# Reshaping a minibinder against U-scoloptoxin(16)-Er1a

A tyrosine sits on a strand of the centipede toxin U-scoloptoxin(16)-Er1a, offering its aromatic ring close to a leucine-rich helix. Our starting design, a 75-residue minibinder, meets the target here.

Target sequence: AEGVKKAGQHKDAELCLGSDGLGHRLDEFWYNDDMCQRFLCFKDDEGIMYEQIANCPIAIAEGDCTLKPGTKGHYPDCCPAVECPPEDQKKRKFKRKCFLVNILTTLLTKLVKNLKKNQQ

Starting binder: NNGEIVLYTVSVPLPDGSILRLDMEVDGDEIRLMLYLNGRFLADETVNTEKAESEEEVEKKLEEAMEKIREKIEQ

Structure prediction before any mutation:
């Protein structure tokens, strides 16, 4: 059973060095539950490795809202959350978390490429 | 005032061993990009996305902001 489970991992998993000093598989999340952070290492089309970090929002509850502590577990469940009466739910226009992280990634990779161009 | 300020970070080690980091701070319709080298603040830019109606418009505003950051660090 264990050997069959590893069939999808037979391909050479490329590792990157995380900011925690450990090797991690590309495109696979890892977590720091004490800080409630999620990490991802990825490689661009030129072979450069980047580390992405998602942090809990800074949440402030006022008025009829309450601040709920996070639960034990992985980001984002361990993040504190603001709970408000129902009439103000879902006023966001975009699915910002995935979209914005992808943009941030693209911006840094483009900057790195531009810096390499200016060196030559 | 009830709000969430969301922070995303991407970093990359450069060949000389230094670490280049780009932070994105999202506060409602305002997005602030902050660039650091080895923890030292280099530059920032803020965009307002209130009037943006698509992800492509937001991306374009952020690309323009990043170009301004690039210009700041090259002078």

That tyrosine is the target's Tyr50, and the binder's Val10 and Val12 rest against it. The binder's first strand pairs with the target's backbone, while its sheet and helix cover the target's helix. All structures and binding effects here are computed, and would need experiments to confirm them.

## E55F+E63W

The E55F+E63W mutant is predicted to bind more weakly than the starting design. On the binder's helix, Phe55 keeps glutamate's contacts with target Phe94 and Phe99 and adds Arg96. Trp63 reaches target Thr106 but gives up the salt bridge to Lys110. The lost charge pair may outweigh the added packing, though neither replacement is tested alone.

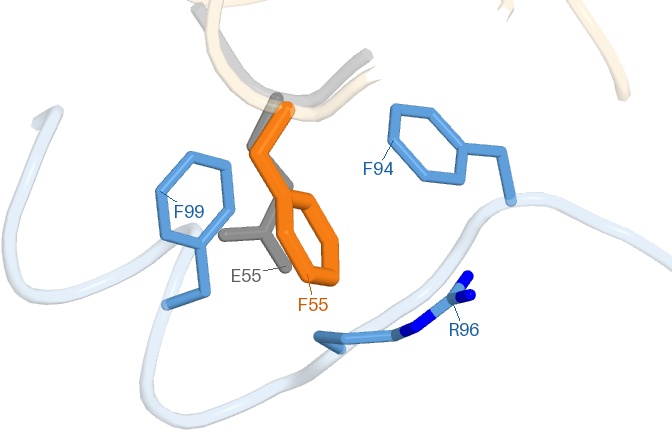
E55F near target Phe94, Arg96 and Phe99, with the old side chain gray, the new one orange and target residues blue. Here and below, any dashes link polar atoms that lie close in one sampled model; the text counts only contacts that most of the models share.

## N48D+E71K

Bearing N48D+E71K, the binder is predicted to hold the target with about the same strength. Neither position, one in the fourth strand and one in the helix, makes lasting contact before or after, which may explain why the charge changes matter little. The starting design stays.

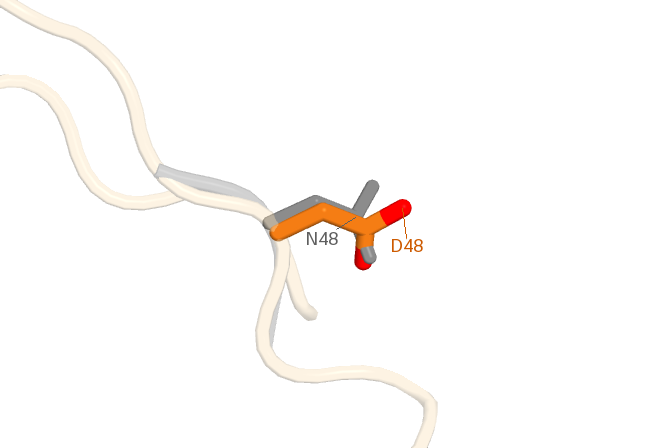
N48D, with no target residue near enough to draw.

## L20M

With L20M, the binder is expected to bind less avidly. Leu20, in its second strand, leans on target Leu108, and methionine also reaches Leu111 and Leu115. The wider reach does not explain the loss, although a flexible methionine may cost more to hold in place than a branched leucine.

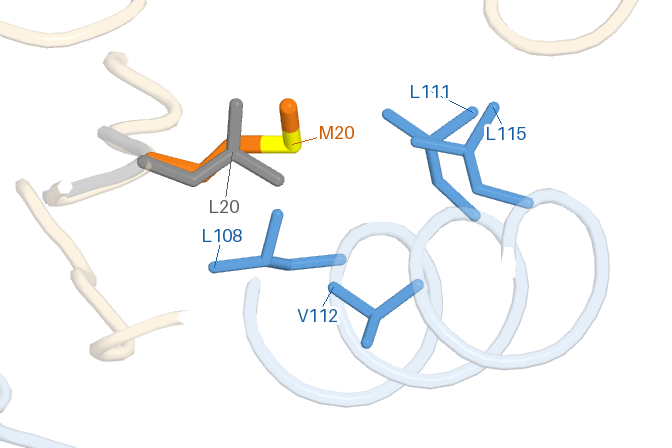
L20M beside target Leu108, Leu111, Val112 and Leu115.

## V12K+L62R

V12K+L62R brings a large loss in predicted affinity. The binder's Val12 originally touches target Tyr50 and Leu108, and its helical Leu62 meets target Ile103. The mutant cannot be placed reliably on the target. Burying charges in these greasy spots is a plausible cause, but either replacement could be responsible.

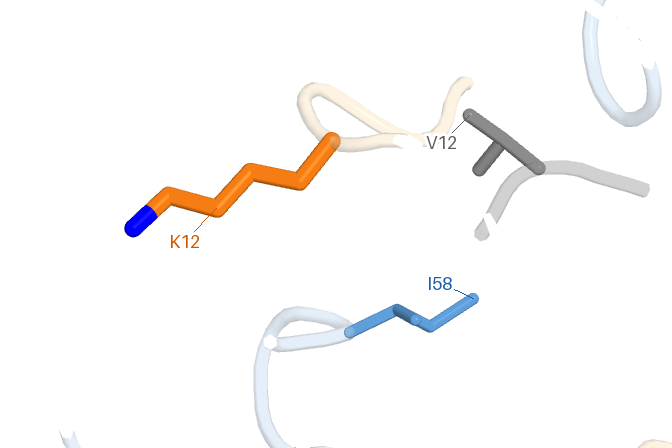
V12K near target Ile58, with the old binder laid onto the new pose.

## E30I+E71K

The computed verdict on E30I+E71K is essentially unchanged binding. Binder positions 30, in the third strand, and 71, in the helix, have no steady partner on the target with either side chain. Neither replacement is kept.

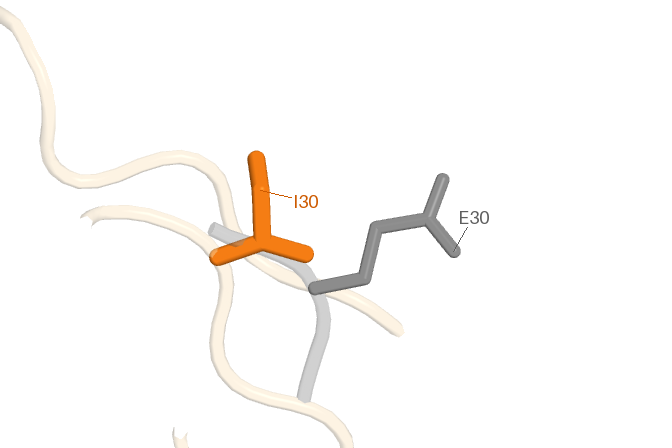
E30I, with no target residue within drawing distance.

## Y8Q+S11T

With Y8Q+S11T, the binder ranks lower in predicted affinity than the best design so far, still the original. In its first strand, Tyr8 lies against target Ala54, Lys97, Leu100 and Val101, of which glutamine retains only Val101. Thr11 preserves the backbone pairing with target Glu51 and adds a hydrogen bond to it. Losing the ring seems the likelier cause, though the pair leaves that open.

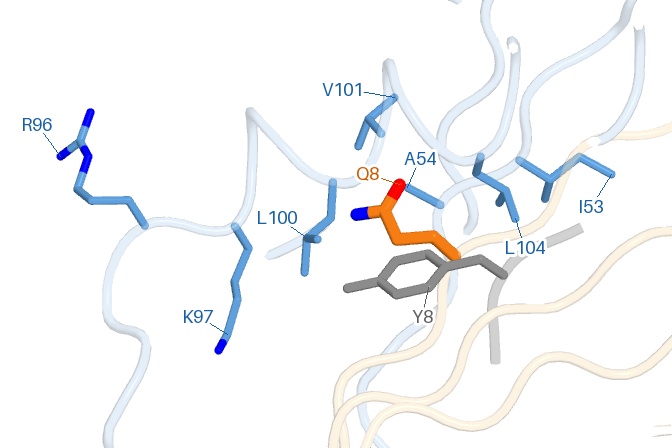
Y8Q among target Ile53, Ala54, Arg96, Lys97, Leu100, Val101 and Leu104.

## N2L+D23M

The N2L+D23M mutant is predicted to show weaker binding than the best design so far. Asn2, in the binder's opening loop, hydrogen-bonds to the backbone of target Glu62. Leucine's side chain cannot, and lies instead against target Asp88, Lys91 and Arg92, while much of the original strand pairing disappears. Binder position 23, in the second strand, only grazes target Leu104 either way.

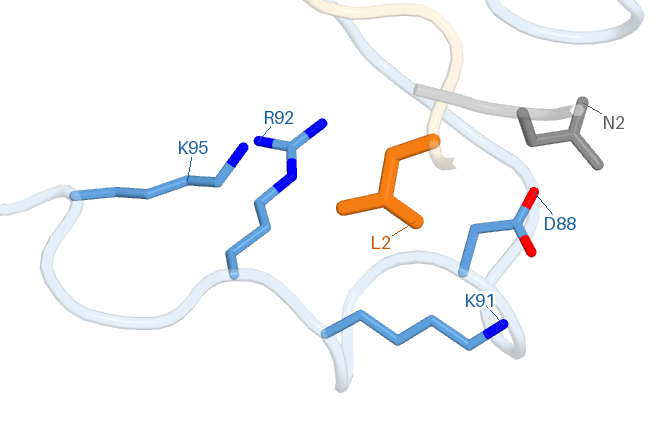
N2L near target Asp88, Lys91, Arg92 and Lys95, with the old binder overlaid on the new pose.

## S11K

Bearing S11K, the binder is expected to bind more strongly. Lysine keeps serine's backbone bond to target Glu51 and adds packing against Ile53, probably through the long hydrocarbon stem that serine lacks. This mutant becomes the best design so far.

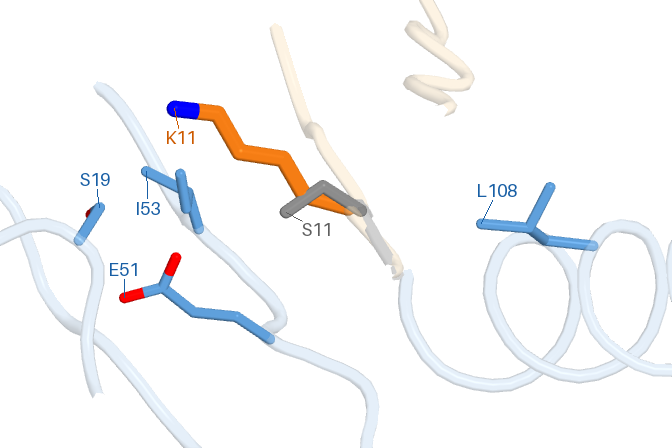
S11K with target Ser19, Glu51, Ile53 and Leu108.

## A52V

With A52V added, the binder is predicted to bind much as before. Ala52 sits in a binder loop without a steady partner, whereas Val52 hydrogen-bonds through its backbone to target Lys93. The bond brings no evident benefit, and the replacement is set aside.

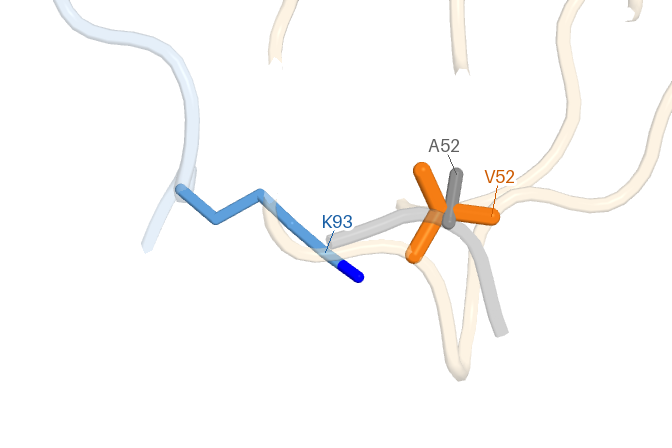
A52V beside target Lys93.

## K11S+K68R

K11S+K68R leaves predicted affinity about level with the best design so far. Returning to serine removes the binder's position 11 contact with target Ile53, while its helix position 68 stays off the interface. The contacts do not explain why giving up Lys11 is tolerated here. The S11K design stays.

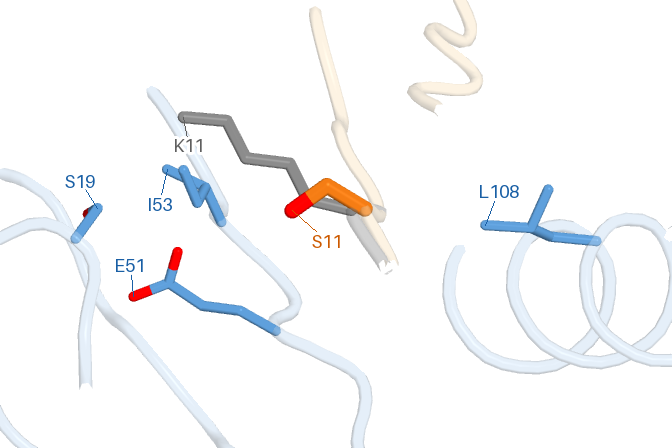
K11S with target Ser19, Glu51, Ile53 and Leu108.

## A52V+K68R

The modelled verdict on A52V+K68R is slightly improved binding. Neither the loop valine nor the helix arginine steadily touches the target in this mutant, nor do the residues they replace, so the small gain has no visible cause. Both join Lys11 in the best design so far.

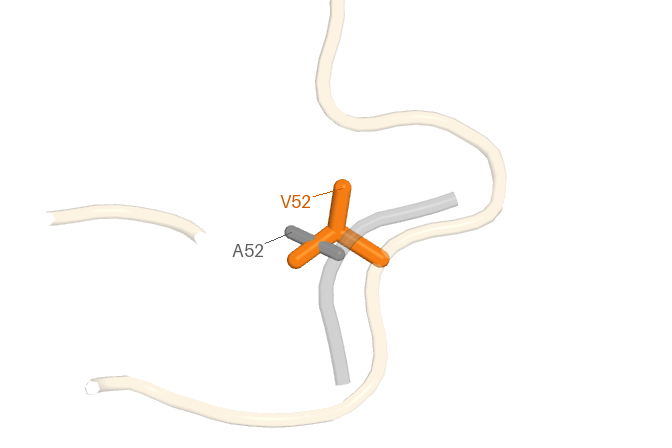
A52V, with no target residue close enough to show.

## K11S

With K11S alone, the binder ranks below the best design so far in predicted affinity. Its backbone bond to target Glu51 survives, but the packing against Ile53 goes. This supports a role for lysine's stem in this pose, and Lys11 stays.

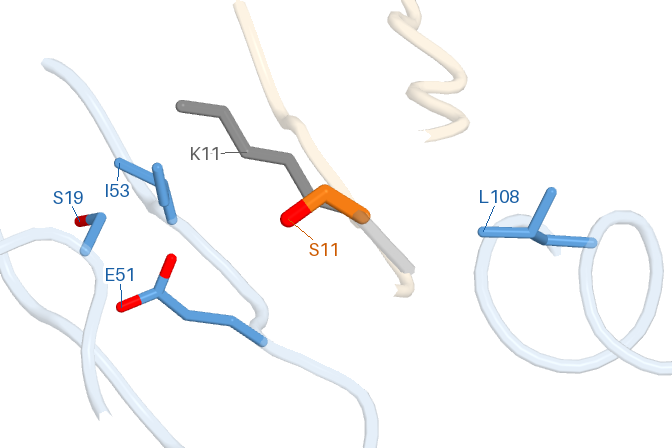
K11S near target Ser19, Glu51, Ile53 and Leu108.

## K11S+E74M

The K11S+E74M mutant is expected to bind more weakly than the best design so far. Ser11 again loses touch with target Ile53, and near the end of the binder's helix, Met74 trades a hydrogen bond to target Asn118 for simple packing. Since K11S alone is already a setback, methionine's share is unclear.

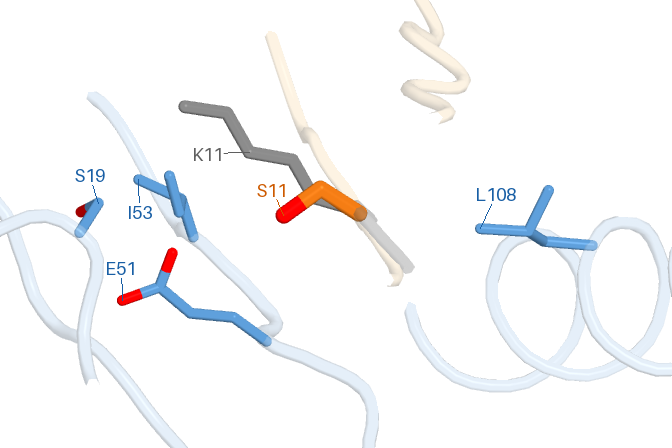
K11S alongside target Ser19, Glu51, Ile53 and Leu108.

## K11S+P13N

Bearing K11S+P13N, the binder is predicted to bind far more strongly. The pose shifts, and its first strand takes new backbone partners, with Ser11 bonding to target Ile53 where Lys11 bonds to Glu51. The binder's Asn2 moves from target Glu62 to Asp64.

Because K11S alone fares worse on the same background, the difference points to P13N, at least alongside serine. Yet Asn13 only brushes target Tyr50, Glu51 and Ile53, much as Pro13 brushes target Met49. Proline restricts the backbone and lacks an amide hydrogen, so removing it may free the strand to pair differently. Both replacements are carried forward.

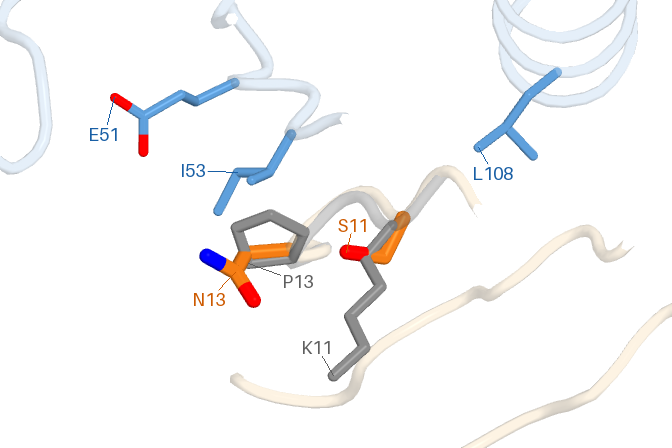
K11S+P13N near target Glu51, Ile53 and Leu108, with the old binder laid onto the new pose.

## Y8L

With Y8L, the binder is expected to bind far less avidly than the best design so far. In the shifted pose, its Tyr8 spans target Pro57 and Leu100. Leucine touches target Lys97, Leu100 and Val101 but leaves Pro57, and the binder's opening loop changes partners. Hydrophobicity alone appears not to substitute for tyrosine's reach and flat ring.

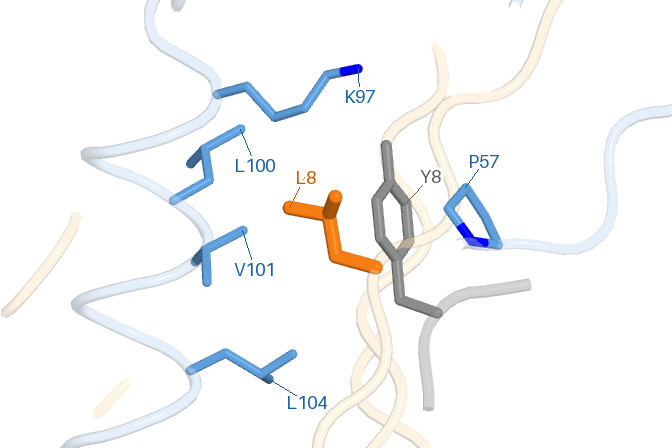
Y8L among target Pro57, Lys97, Leu100, Val101 and Leu104.

## The final design: P13N+A52V+K68R

The best design overall comes from the K11S+P13N mutant. With Ser11 restored, it differs from the start by P13N+A52V+K68R. It is predicted to bind far better than the original, through a confidently modelled interface.

Final binder: NNGEIVLYTVSVNLPDGSILRLDMEVDGDEIRLMLYLNGRFLADETVNTEKVESEEEVEKKLEEAMERIREKIEQ

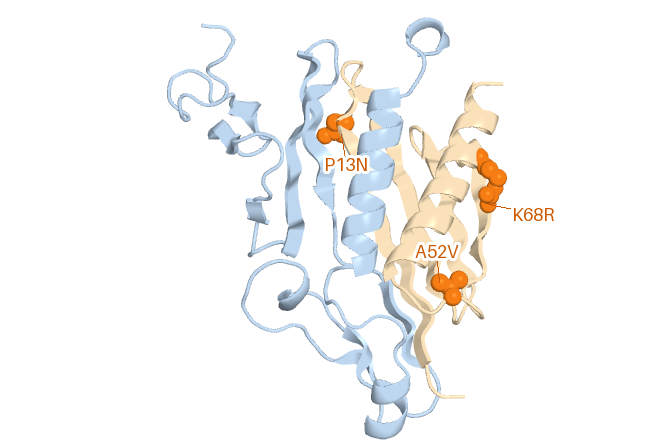
The final complex, with the target pale blue, the binder pale orange and side chains that differ from the start as orange spheres.

## What this target wants

The predictions favor a binder strand that pairs with the target's backbone, with Gly3, Ile5, Leu7 and Ser11 meeting target Glu62, Ile60, Ile58 and Ile53. They prefer asparagine to proline at binder position 13 when serine occupies 11. Lysine at 11 helps in the original pose, but the shifted pose does well without it.

They also favor tyrosine at binder position 8 and a nonpolar face against the target's helix. The binder's Val10, Val12, Leu20 and Leu22 gather around target Leu108, with Val12 also meeting Tyr50, while binder Leu62 and Met66 cover target Ile103, Leu107 and Leu111. At the rim, the favored design keeps a hydrogen-bonding Asn2, and Glu63 opposite target Lys110.

The predictions argue against leucine at binder position 8 and methionine at 20. Paired replacements also cast doubt on charges at 12 and 62, glutamine at 8, leucine at 2 and aromatic rings at 55 and 63.